The target was an IclR family transcriptional regulator from Actinomycetes, possibly a single domain of it: MPSAGPASSDSPVSGGDFPRPASGGQAPSGDGAAPRRLLRLIDALCSAQAPVPLAALAASAGLSKPTAHRLLRVLTGEGWAVAHEGGNYSIGPAVRALGAAITGSGSRDSIERVIVELQKEVRQTVHVGVRSGDRIIYTHKVEGDQPFAMASRVGMYQPLHSTAIGKCILSGLDAGALDALVGRAGLGRRTDATITTRAALDEELARVREGGFALDEEENEANVRCIAVPLHTTGRQVAGAVSISTVTFVVAREEVLALRGALTRTAHRLEPLFGS

The starting design was a minibinder of 73 residues: EEFVELPQPGSSLRIRPQASSLDFLERYVDSLERKSPPEAARRFARIRRALREARREGHSPEVLDRLQRVIAR

This is the structural model for those sequences.
């Protein structure tokens, strides 16, 4: 057989949040790269408002056109994509059915109700996020009462080290797990305020453990300050966090800190619904 | 849905074209000025003139876009 296994390297994804592997780590040979490429295509399809041309999907997923086409043929064959005239694609009925089955769960509706109540109390944007590999993924969002929109969306990935939700998750890891995760993900700079050294991260996480909350002070995005509290599983592991996101030139740091009480009470209400 | 992006690298905030958006942008400009050296005084005088003109013209996407370009310079 002349063909080797699939390519092991990934390219950066335009328009998505998927980071490339850390330079110090070796990408898994063949088997890890192919599944990740499929996941990037699915994310690009789910994020689109209308059918997307092949070329745009390939670019968004960091793939060559021939590779994207082969993977889209697989997705189309499984009902996860629909091919349209002119080489455009949209998310398919199998994924829509899966989403419908998931959203029919009473647990998800109860979580949304709790965070809507928080948003009404604090008037700021509320997120819930969980760990997904070396990143967080937002599972819920309630938009604040402001003349602006934050770009965050349900299904969007963000770094662990530069987000309040991510710091909550990192604070729950033992030293070995933290070493491995930082080694894989790195501490990439997002802004001038991003924590980019392990020593500074360790100091920050110690403060998170002691205080029971985390701050992101313009570390992931300029002009945005977030406060988060961890959500524990029944085994007392940190599985995610709930956060309030504010704009620094509208809401003072002291006002953000004053929101900790409401956020903590909300976390206690969410924990039996979230990780039970 | 119409939005105008906040004119600063590293920010993904998008502004709705509504009356309160000019107050929001004024707060943003105040914040930028506090972080800027005194040598930027002419820049901020120009920006504040553009803000006053925008308040007289309204808050259409075109006005907010023009204001954003002035703020970015």
């Amino acid at each position: 057989m002349p063909s080797a296994g699939p390519a092991s390297s990934d390219s950066p994804v335009s328009g998505g949040d998927f980071p490339r592997p850390a330079s110090g780590g070796q990408a898994p040979s063949g088997d890890g790269a192919a599944p990740r490429r499929l996941l990037r295509l699915i994310d690009a399809l789910c994020s689109a408002q209308a059918p997307v041309p092949l070329a745009a999907l390939a670019a968004s997923a960091g793939l060559s056109k021939p590779t994207a086409h082969r993977l889209l043929r697989v997705l189309t064959g499984e009902g996860w994509a629909v091919a349209h005239e002119g080489g455009n694609y949209s998310i398919g009925p199998a994924v829509r059915a899966l989403g419908a089955a998931i959203t029919g769960s009473g647990s998800r509706d109860s979580i949304e109700r709790v965070i809507v109540e928080l948003q009404k109390e604090v008037r700021q944007t509320v997120h819930v996020g969980v760990r997904s590999g070396d990143r967080i993924i937002y599972t819920h969002k309630v938009e604040g009462d402001q003349p602006f929109a934050m770009a965050s969306r349900v299904g969007m990935y963000q770094p662990l080290h530069s987000t309040a939700i991510g710091k909550c998750i990192l604070s729950g890891l033992d030293a070995g797990a933290l070493d491995a995760l930082v080694g894989r993900a790195g501490l990439g700079r997002r802004t001038d305020a991003t924590i980019t050294t392990r020593a500074a991260l360790d100091e920050e996480l110690a403060r998170v453990r002691e205080g029971g909350f985390a701050l992101d002070e313009e570390e992931n995005e300029a002009n945005v300050r977030c406060i988060a509290v961890p959500l524990h599983t029944t085994g007392r592991q940190v599985a995610g966090a709930v956060s309030i996101s504010t704009v620094t030139f509208v809401v003072a740091r002291e006002e953000v800190l004053a929101l900790r009480g409401a956020l903590t009470r909300t976390a206690h209400r969410l924990e039996p619904l979230f990780g039970s | 849905e119409e939005f105008v992006e906040l004119p600063q690298p590293g920010s993904s905030l998008r502004i709705r074209p509504q009356a309160s958006s000019l107050d929001f942008l004024e707060r943003y400009v105040d914040s930028l000025e506090r972080k800027s050296p005194p040598e930027a005084a002419r820049r901020f005088a120009r920006i504040r003139r553009a803000l006053r003109e925008a308040r007289r013209e309204g808050h259409s996407p075109e006005v907010l876009d023009r204001l954003q370009r002035v703020i970015a310079r």

The site consisted mainly of target loops: Glu143 to Ala151, Glu221 to Asn223, and Phe249 and Val250, with Val224 and Val247 contributed by strands. The binder met it with its long N-terminal loop and first helix. All structures and binding effects described here came from computation, and experiments might show something different. Each mutant was compared with the reference, meaning the best design up to that point.

## Mutant 1: position 31

The first replacement was serine 31 to aspartate, in the binder's first helix, where the serine rested against the target's Phe249. The modelled interface improved, and the mutant became the reference. Aspartate rested against the same ring and made no new polar contact, so the contacts did not explain the gain.

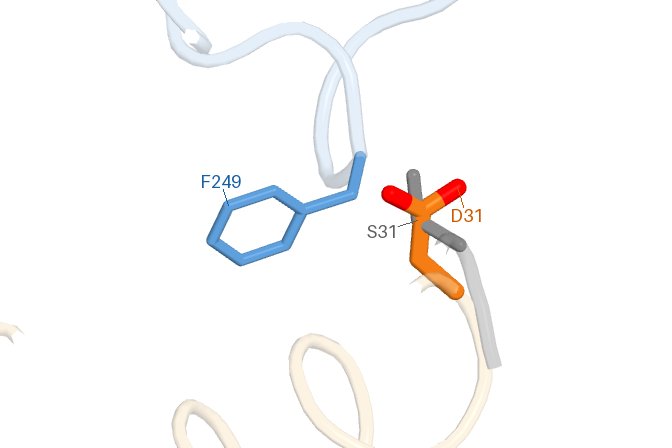
Serine 31 to aspartate beside the target's Phe249, with the old side chain in gray, the new one in orange and target residues in blue. The close-ups each come from a single predicted structure, whose polar contacts are dashed; a bond that most other predictions lack is treated as absent in the text.

## Mutant 2: positions 8, 20 and 21

This mutant combined glutamine 8 to threonine, serine 20 to glycine and serine 21 to alanine. The loop residue Gln8 had hydrogen bonded to the target's Asn223. In the first helix, Ser20 had grazed the target's Pro147 and Ser21 had hydrogen bonded to its backbone.

Predicted binding was improved, and all three replacements were kept. Thr8 only brushed the target's Ala222 and Asn223, and Gly20 and Ala21 only brushed Pro147. The lost hydrogen bonds were apparently dispensable, but the source of the gain was unclear.

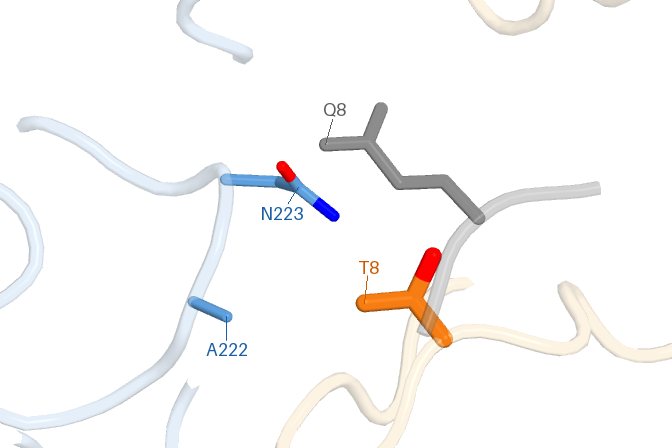
Glutamine 8 to threonine, with the target's Ala222 and Asn223.

## Mutant 3: positions 10 and 19

Glycine 10 to lysine was paired with alanine 19 to tryptophan, both in the binder loop. Gly10 had formed a backbone hydrogen bond with the target's Ala222, while Ala19 had lightly touched Pro147.

The pair was predicted to be very damaging. Lys10 kept the backbone bond and Trp19 gained no real packing, while the binder's Leu6 lost contact with the target's Phe249. The added bulk may have disturbed the loop, although neither replacement could be blamed individually.

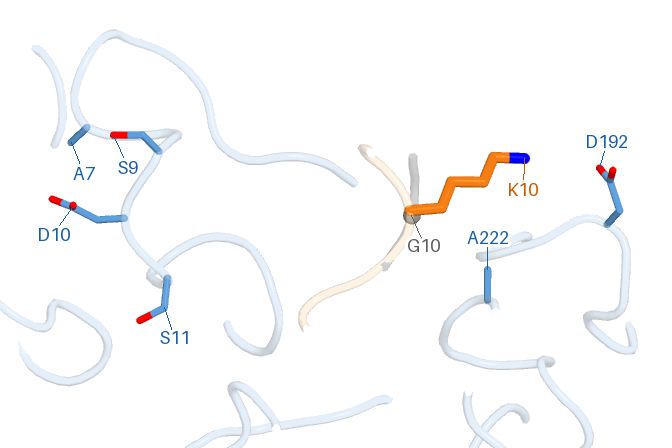
Glycine 10 to lysine, with the target's Ala7, Ser9, Asp10, Ser11, Asp192 and Ala222.

## Mutant 4: position 11

Serine 11 to tyrosine changed a loop residue that had skimmed the target's Glu221, Ala222 and Asn223. The modelled interface deteriorated. Tyr11 found no steady partner, and the binder lost both the Gly10 bond to Ala222 and the Leu6 packing on Phe249. Making room for the ring probably displaced this stretch of loop.

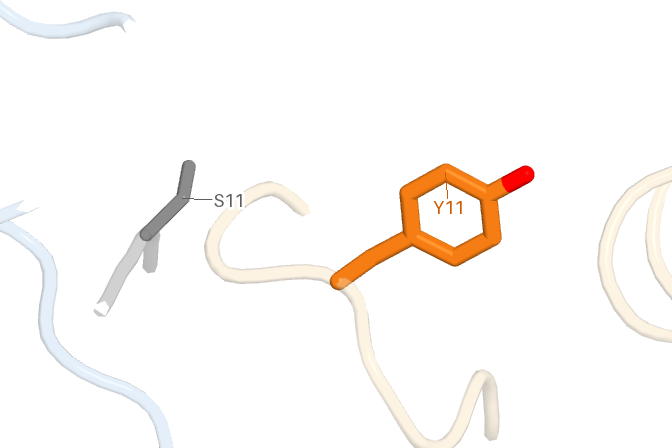
Serine 11 to tyrosine, with the earlier binder overlaid on the new pose and no target residue near enough to draw.

## Mutant 5: position 15

Isoleucine 15 to threonine affected a loop residue with only marginal contact to the target's Pro147 and Phe148. Predicted binding was sharply reduced. Threonine made the same faint contacts, but the binder shifted on the target. Isoleucine may have supported the loop's shape in a way that a smaller, polar side chain could not.

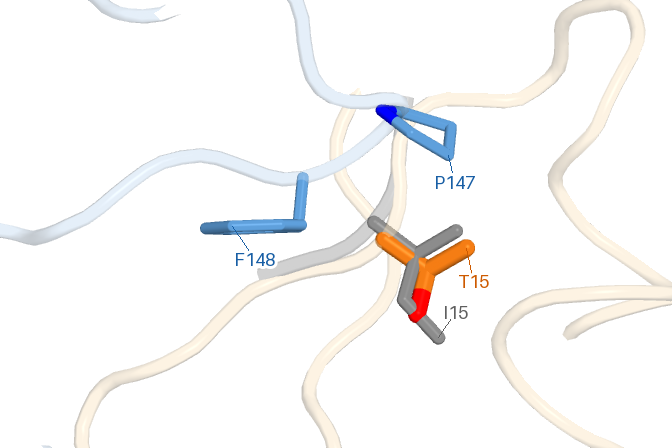
Isoleucine 15 to threonine, near the target's Pro147 and Phe148.

## Mutant 6: positions 16 and 18

Two loop replacements came together, arginine 16 to tyrosine and glutamine 18 to phenylalanine. Arg16 had formed a salt bridge with the target's Glu143 and hydrogen bonds to the backbone of Gln146, Pro147 and Phe148. Both old residues had packed against Pro147.

The combination was predicted to be severely harmful, and the binder could no longer be placed reliably. The two rings may have crowded the target loop, but their separate effects remained unknown.

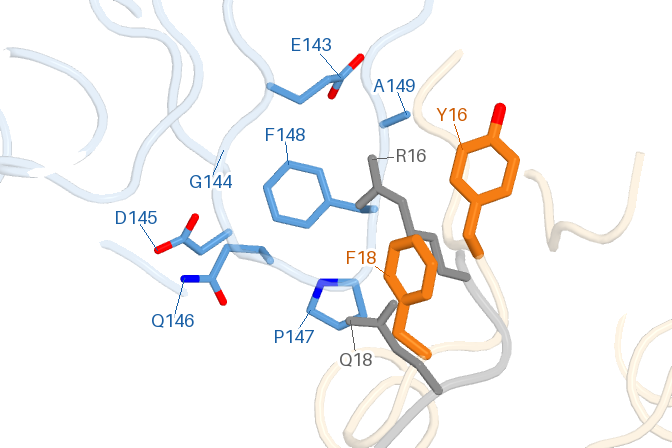
Arginine 16 to tyrosine and glutamine 18 to phenylalanine, along the target's Glu143 to Ala149.

## Mutant 7: positions 5, 13 and 24

The replacements were glutamate 5 to aspartate, leucine 13 to lysine and phenylalanine 24 to methionine. Binder Glu5 had no lasting target contact. Leu13, in the loop, had lain against the target's Met150, Val224 and Val247, and the helical Phe24 against Pro147, Phe148, Val247, Phe249 and Val250.

The modelled interface deteriorated greatly, leaving no dependable pose. Putting a charge among nonpolar residues while removing a well-packed ring was a plausible cause, though no replacement was tested alone.

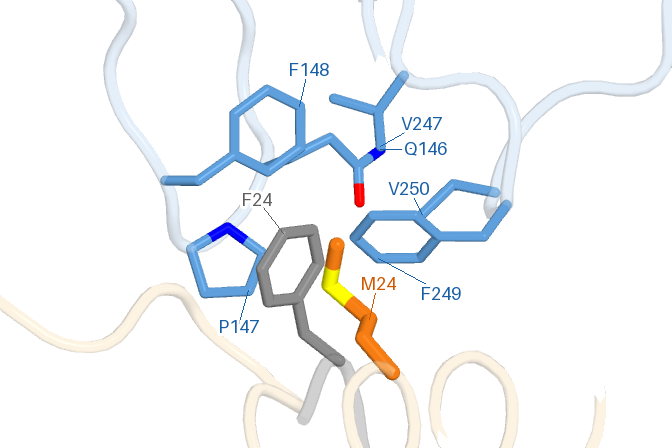
Phenylalanine 24 to methionine, with the mutant overlaid on the earlier pose beside the target's Gln146 to Phe148, Val247, Phe249 and Val250.

## Mutant 8: positions 5, 14 and 24

Here glutamate 5 to valine joined arginine 14 to tyrosine and phenylalanine 24 to tyrosine. Glu5 had no steady partner, Arg14 had bonded backbone to backbone with the target's Ala149, and Phe24 had covered the nonpolar patch just described.

Predicted binding was reduced. Val5 still had no partner, while Tyr14 kept the backbone bond and added packing on the target's Ala149 to Ala151. Tyr24 hydrogen bonded to Gln146 but left Val247 and Phe249. Elsewhere, binder Ile15 gained packing on Phe148, Arg16 lost its bond to that residue, and Leu6 left Phe249. The new contacts may have been a poor exchange for the packing around Phe249.

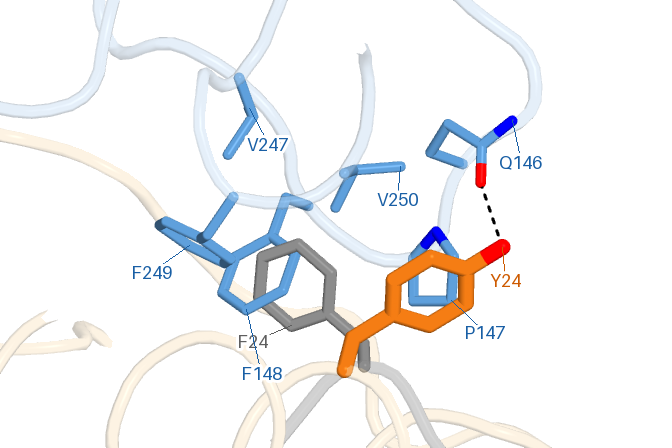
Phenylalanine 24 to tyrosine, among the target's Gln146 to Phe148, Val247, Phe249 and Val250.

## Mutant 9: positions 10 and 15

Glycine 10 to asparagine accompanied isoleucine 15 to phenylalanine. Gly10 had bonded to the backbone of the target's Ala222, and Ile15 had grazed Pro147 and Phe148.

Together they were predicted to be highly damaging. Asn10 lost the backbone bond, and binder Arg16 lost its salt bridge, although Phe15 packed on Phe148 and binder Leu13 gained a backbone bond to Glu221. Both positions had featured in earlier setbacks, so either might have unsettled the loop.

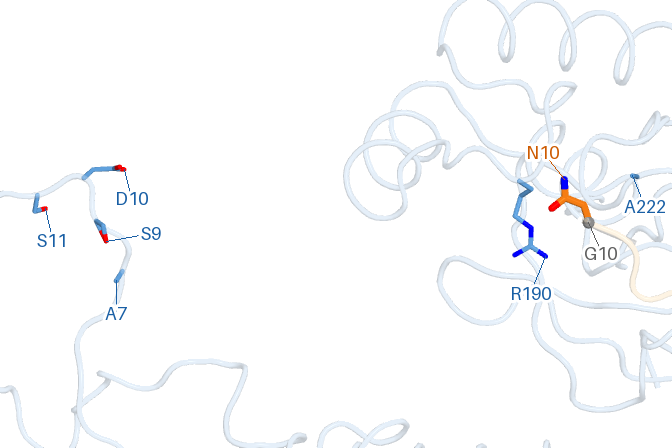
Glycine 10 to asparagine, with the target's Ala7, Ser9, Asp10, Ser11, Arg190 and Ala222.

## Mutant 10: position 16

Arginine 16 to valine was tested alone, replacing the side chain that had reached the target's Glu143, Gln146 and Phe148 and packed on Pro147. Predicted binding was essentially unchanged, and the reference stood. Valine kept the backbone bond to Pro147 and packed on Pro147 and Phe148. The salt bridge therefore seemed optional, perhaps because compact nonpolar packing compensated for it.

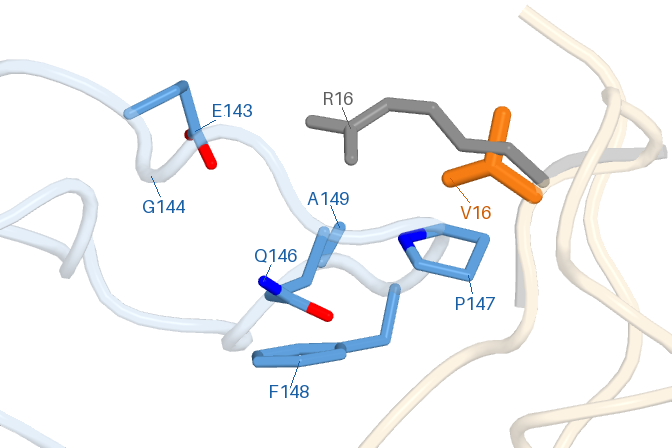
Arginine 16 to valine, with the target's Glu143, Gly144 and Gln146 to Ala149.

## Mutant 11: position 31

Aspartate 31 to methionine revisited the helix position that leaned on the target's Phe249. The replacement was predicted to be harmless but offered no gain, so aspartate stayed. Methionine packed on the same ring, which suggested that aspartate's earlier advantage over serine did not require a charge.

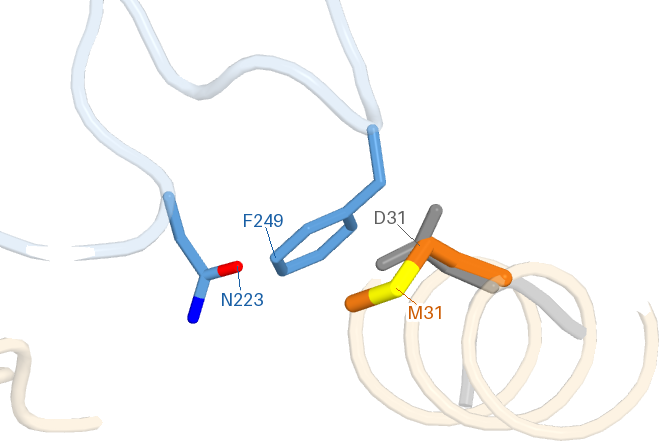
Aspartate 31 to methionine, with the target's Asn223 and Phe249.

## Mutant 12: position 27

Arginine 27 to tryptophan altered a helix residue that, in the reference, only brushed the target's Phe249 and Val250. This was predicted to be harmful. Tryptophan did pack on Val250, so the contacts gave no clear reason, though its large, rigid ring may have fitted awkwardly.

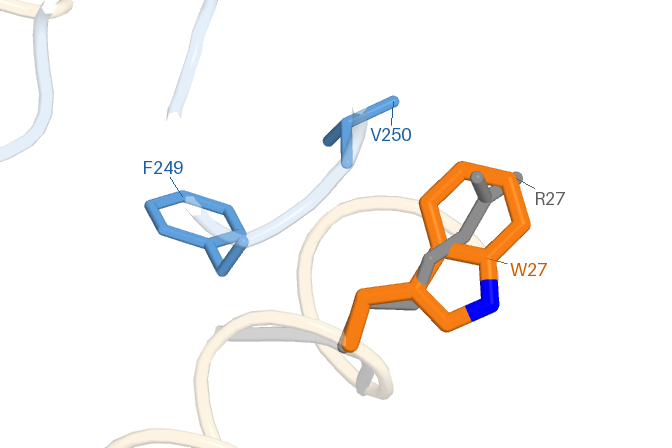
Arginine 27 to tryptophan, beside the target's Phe249 and Val250.

## Mutant 13: positions 18, 19 and 21

Glutamine 18 to tyrosine, alanine 19 to methionine and alanine 21 to phenylalanine were made where the binder loop entered the helix. Gln18 had packed on the target's Pro147, which both alanines had lightly touched.

Predicted binding was greatly reduced, and no trustworthy pose emerged. All three side chains had grown, and together they probably overcrowded the space around Pro147.

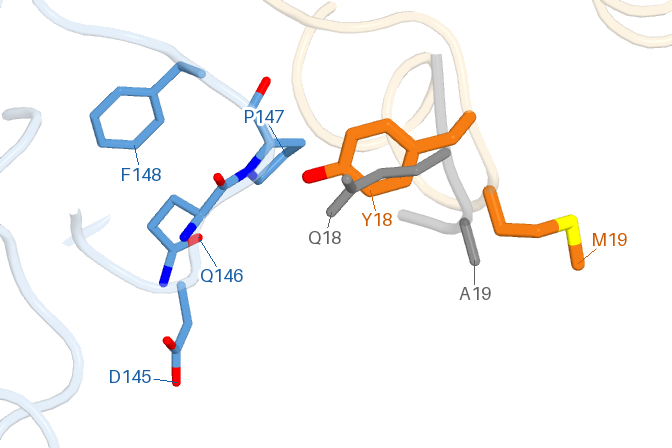
Glutamine 18 to tyrosine and alanine 19 to methionine, with the target's Asp145 to Phe148.

## Mutant 14: positions 18 and 27

Glutamine 18 to histidine was combined with arginine 27 to leucine. The glutamine had rested on the target's Pro147, and the arginine had skimmed Phe249 and Val250.

The pair was predicted to be advantageous and became the reference. His18 hydrogen bonded to the target's Asp145 and packed along Asp145 to Pro147. Leu27 packed on Val250, while binder Ser12 lost a backbone bond to Glu221. Histidine's small polar ring may have suited this loop, and leucine may have fitted more easily than tryptophan, but the credit could not be divided.

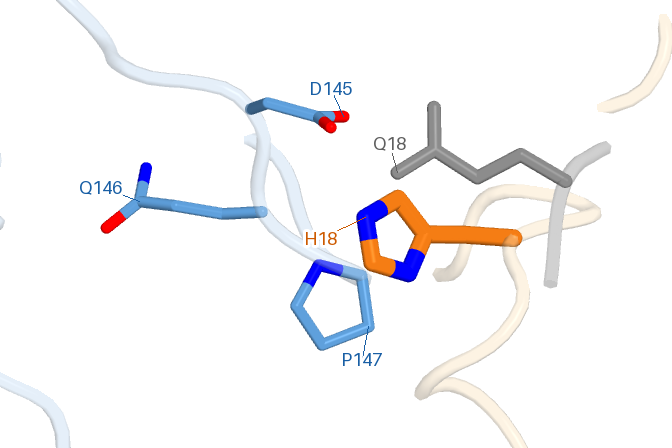
Glutamine 18 to histidine, with the target's Asp145, Gln146 and Pro147.

## Mutant 15: position 3

Phenylalanine 3 to threonine changed a residue near the binder's N terminus that had packed on the target's Ala149. The modelled interface improved, and the replacement was kept.

Thr3 made no steady contact, but binder Arg16 now packed on Ala149 and Ser12 regained its backbone bond to Glu221. His18 stopped packing on Asp145 while keeping the hydrogen bond, and Leu27 lost its packing on Val250. Removing the ring may have let the loop settle more favorably.

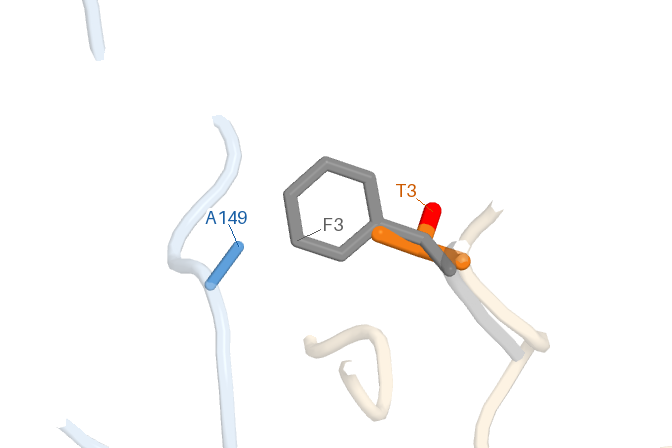
Phenylalanine 3 to threonine, with the target's Ala149.

## The final design

The best design overall was mutant 15: EETVELPTPGSSLRIRPHAGALDFLELYVDDLERKSPPEAARRFARIRRALREARREGHSPEVLDRLQRVIAR

It carried Thr3, Thr8, His18, Gly20, Ala21, Leu27 and Asp31. Its predicted binding was far better than that of the start, and its interface was modelled with confidence. In this complex, Thr8 hydrogen bonded to the target's Asn223.

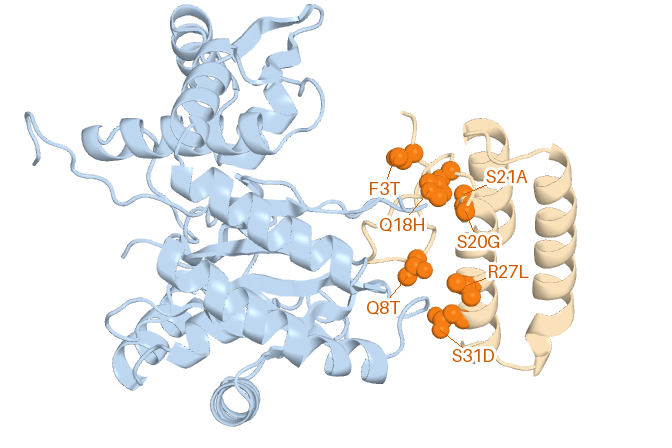
The final complex, with the target in pale blue, the binder in pale orange and side chains that differ from the start as orange spheres.

## What the target favored

The predictions favored nonpolar packing beside a loop held by hydrogen bonds. Binder Leu13 covered the target's Met150, Val224 and Val247, Phe24 bridged Pro147 and Phe148 to Val247, Phe249 and Val250, and Leu6, Tyr28 and Asp31 gathered around Phe249. Binder positions 10, 12, 14 and 16 used their backbones to bond with the target's Ala222, Glu221, Ala149 and Pro147, respectively.

The predictions supported keeping the binder's Ser11 and Ile15, and preferred threonine to phenylalanine at position 3. Position 16 accepted arginine or valine, and position 31 aspartate or methionine. Gly10, Leu13, Phe24 and the His18 and Leu27 pairing were also favored, though only on evidence from combined replacements.

The modelled results argued against tyrosine at binder position 11, threonine at 15 and tryptophan at 27. Less directly, they discouraged charge at 13, added polarity at 24 and clusters of bulky side chains around the target's Pro147.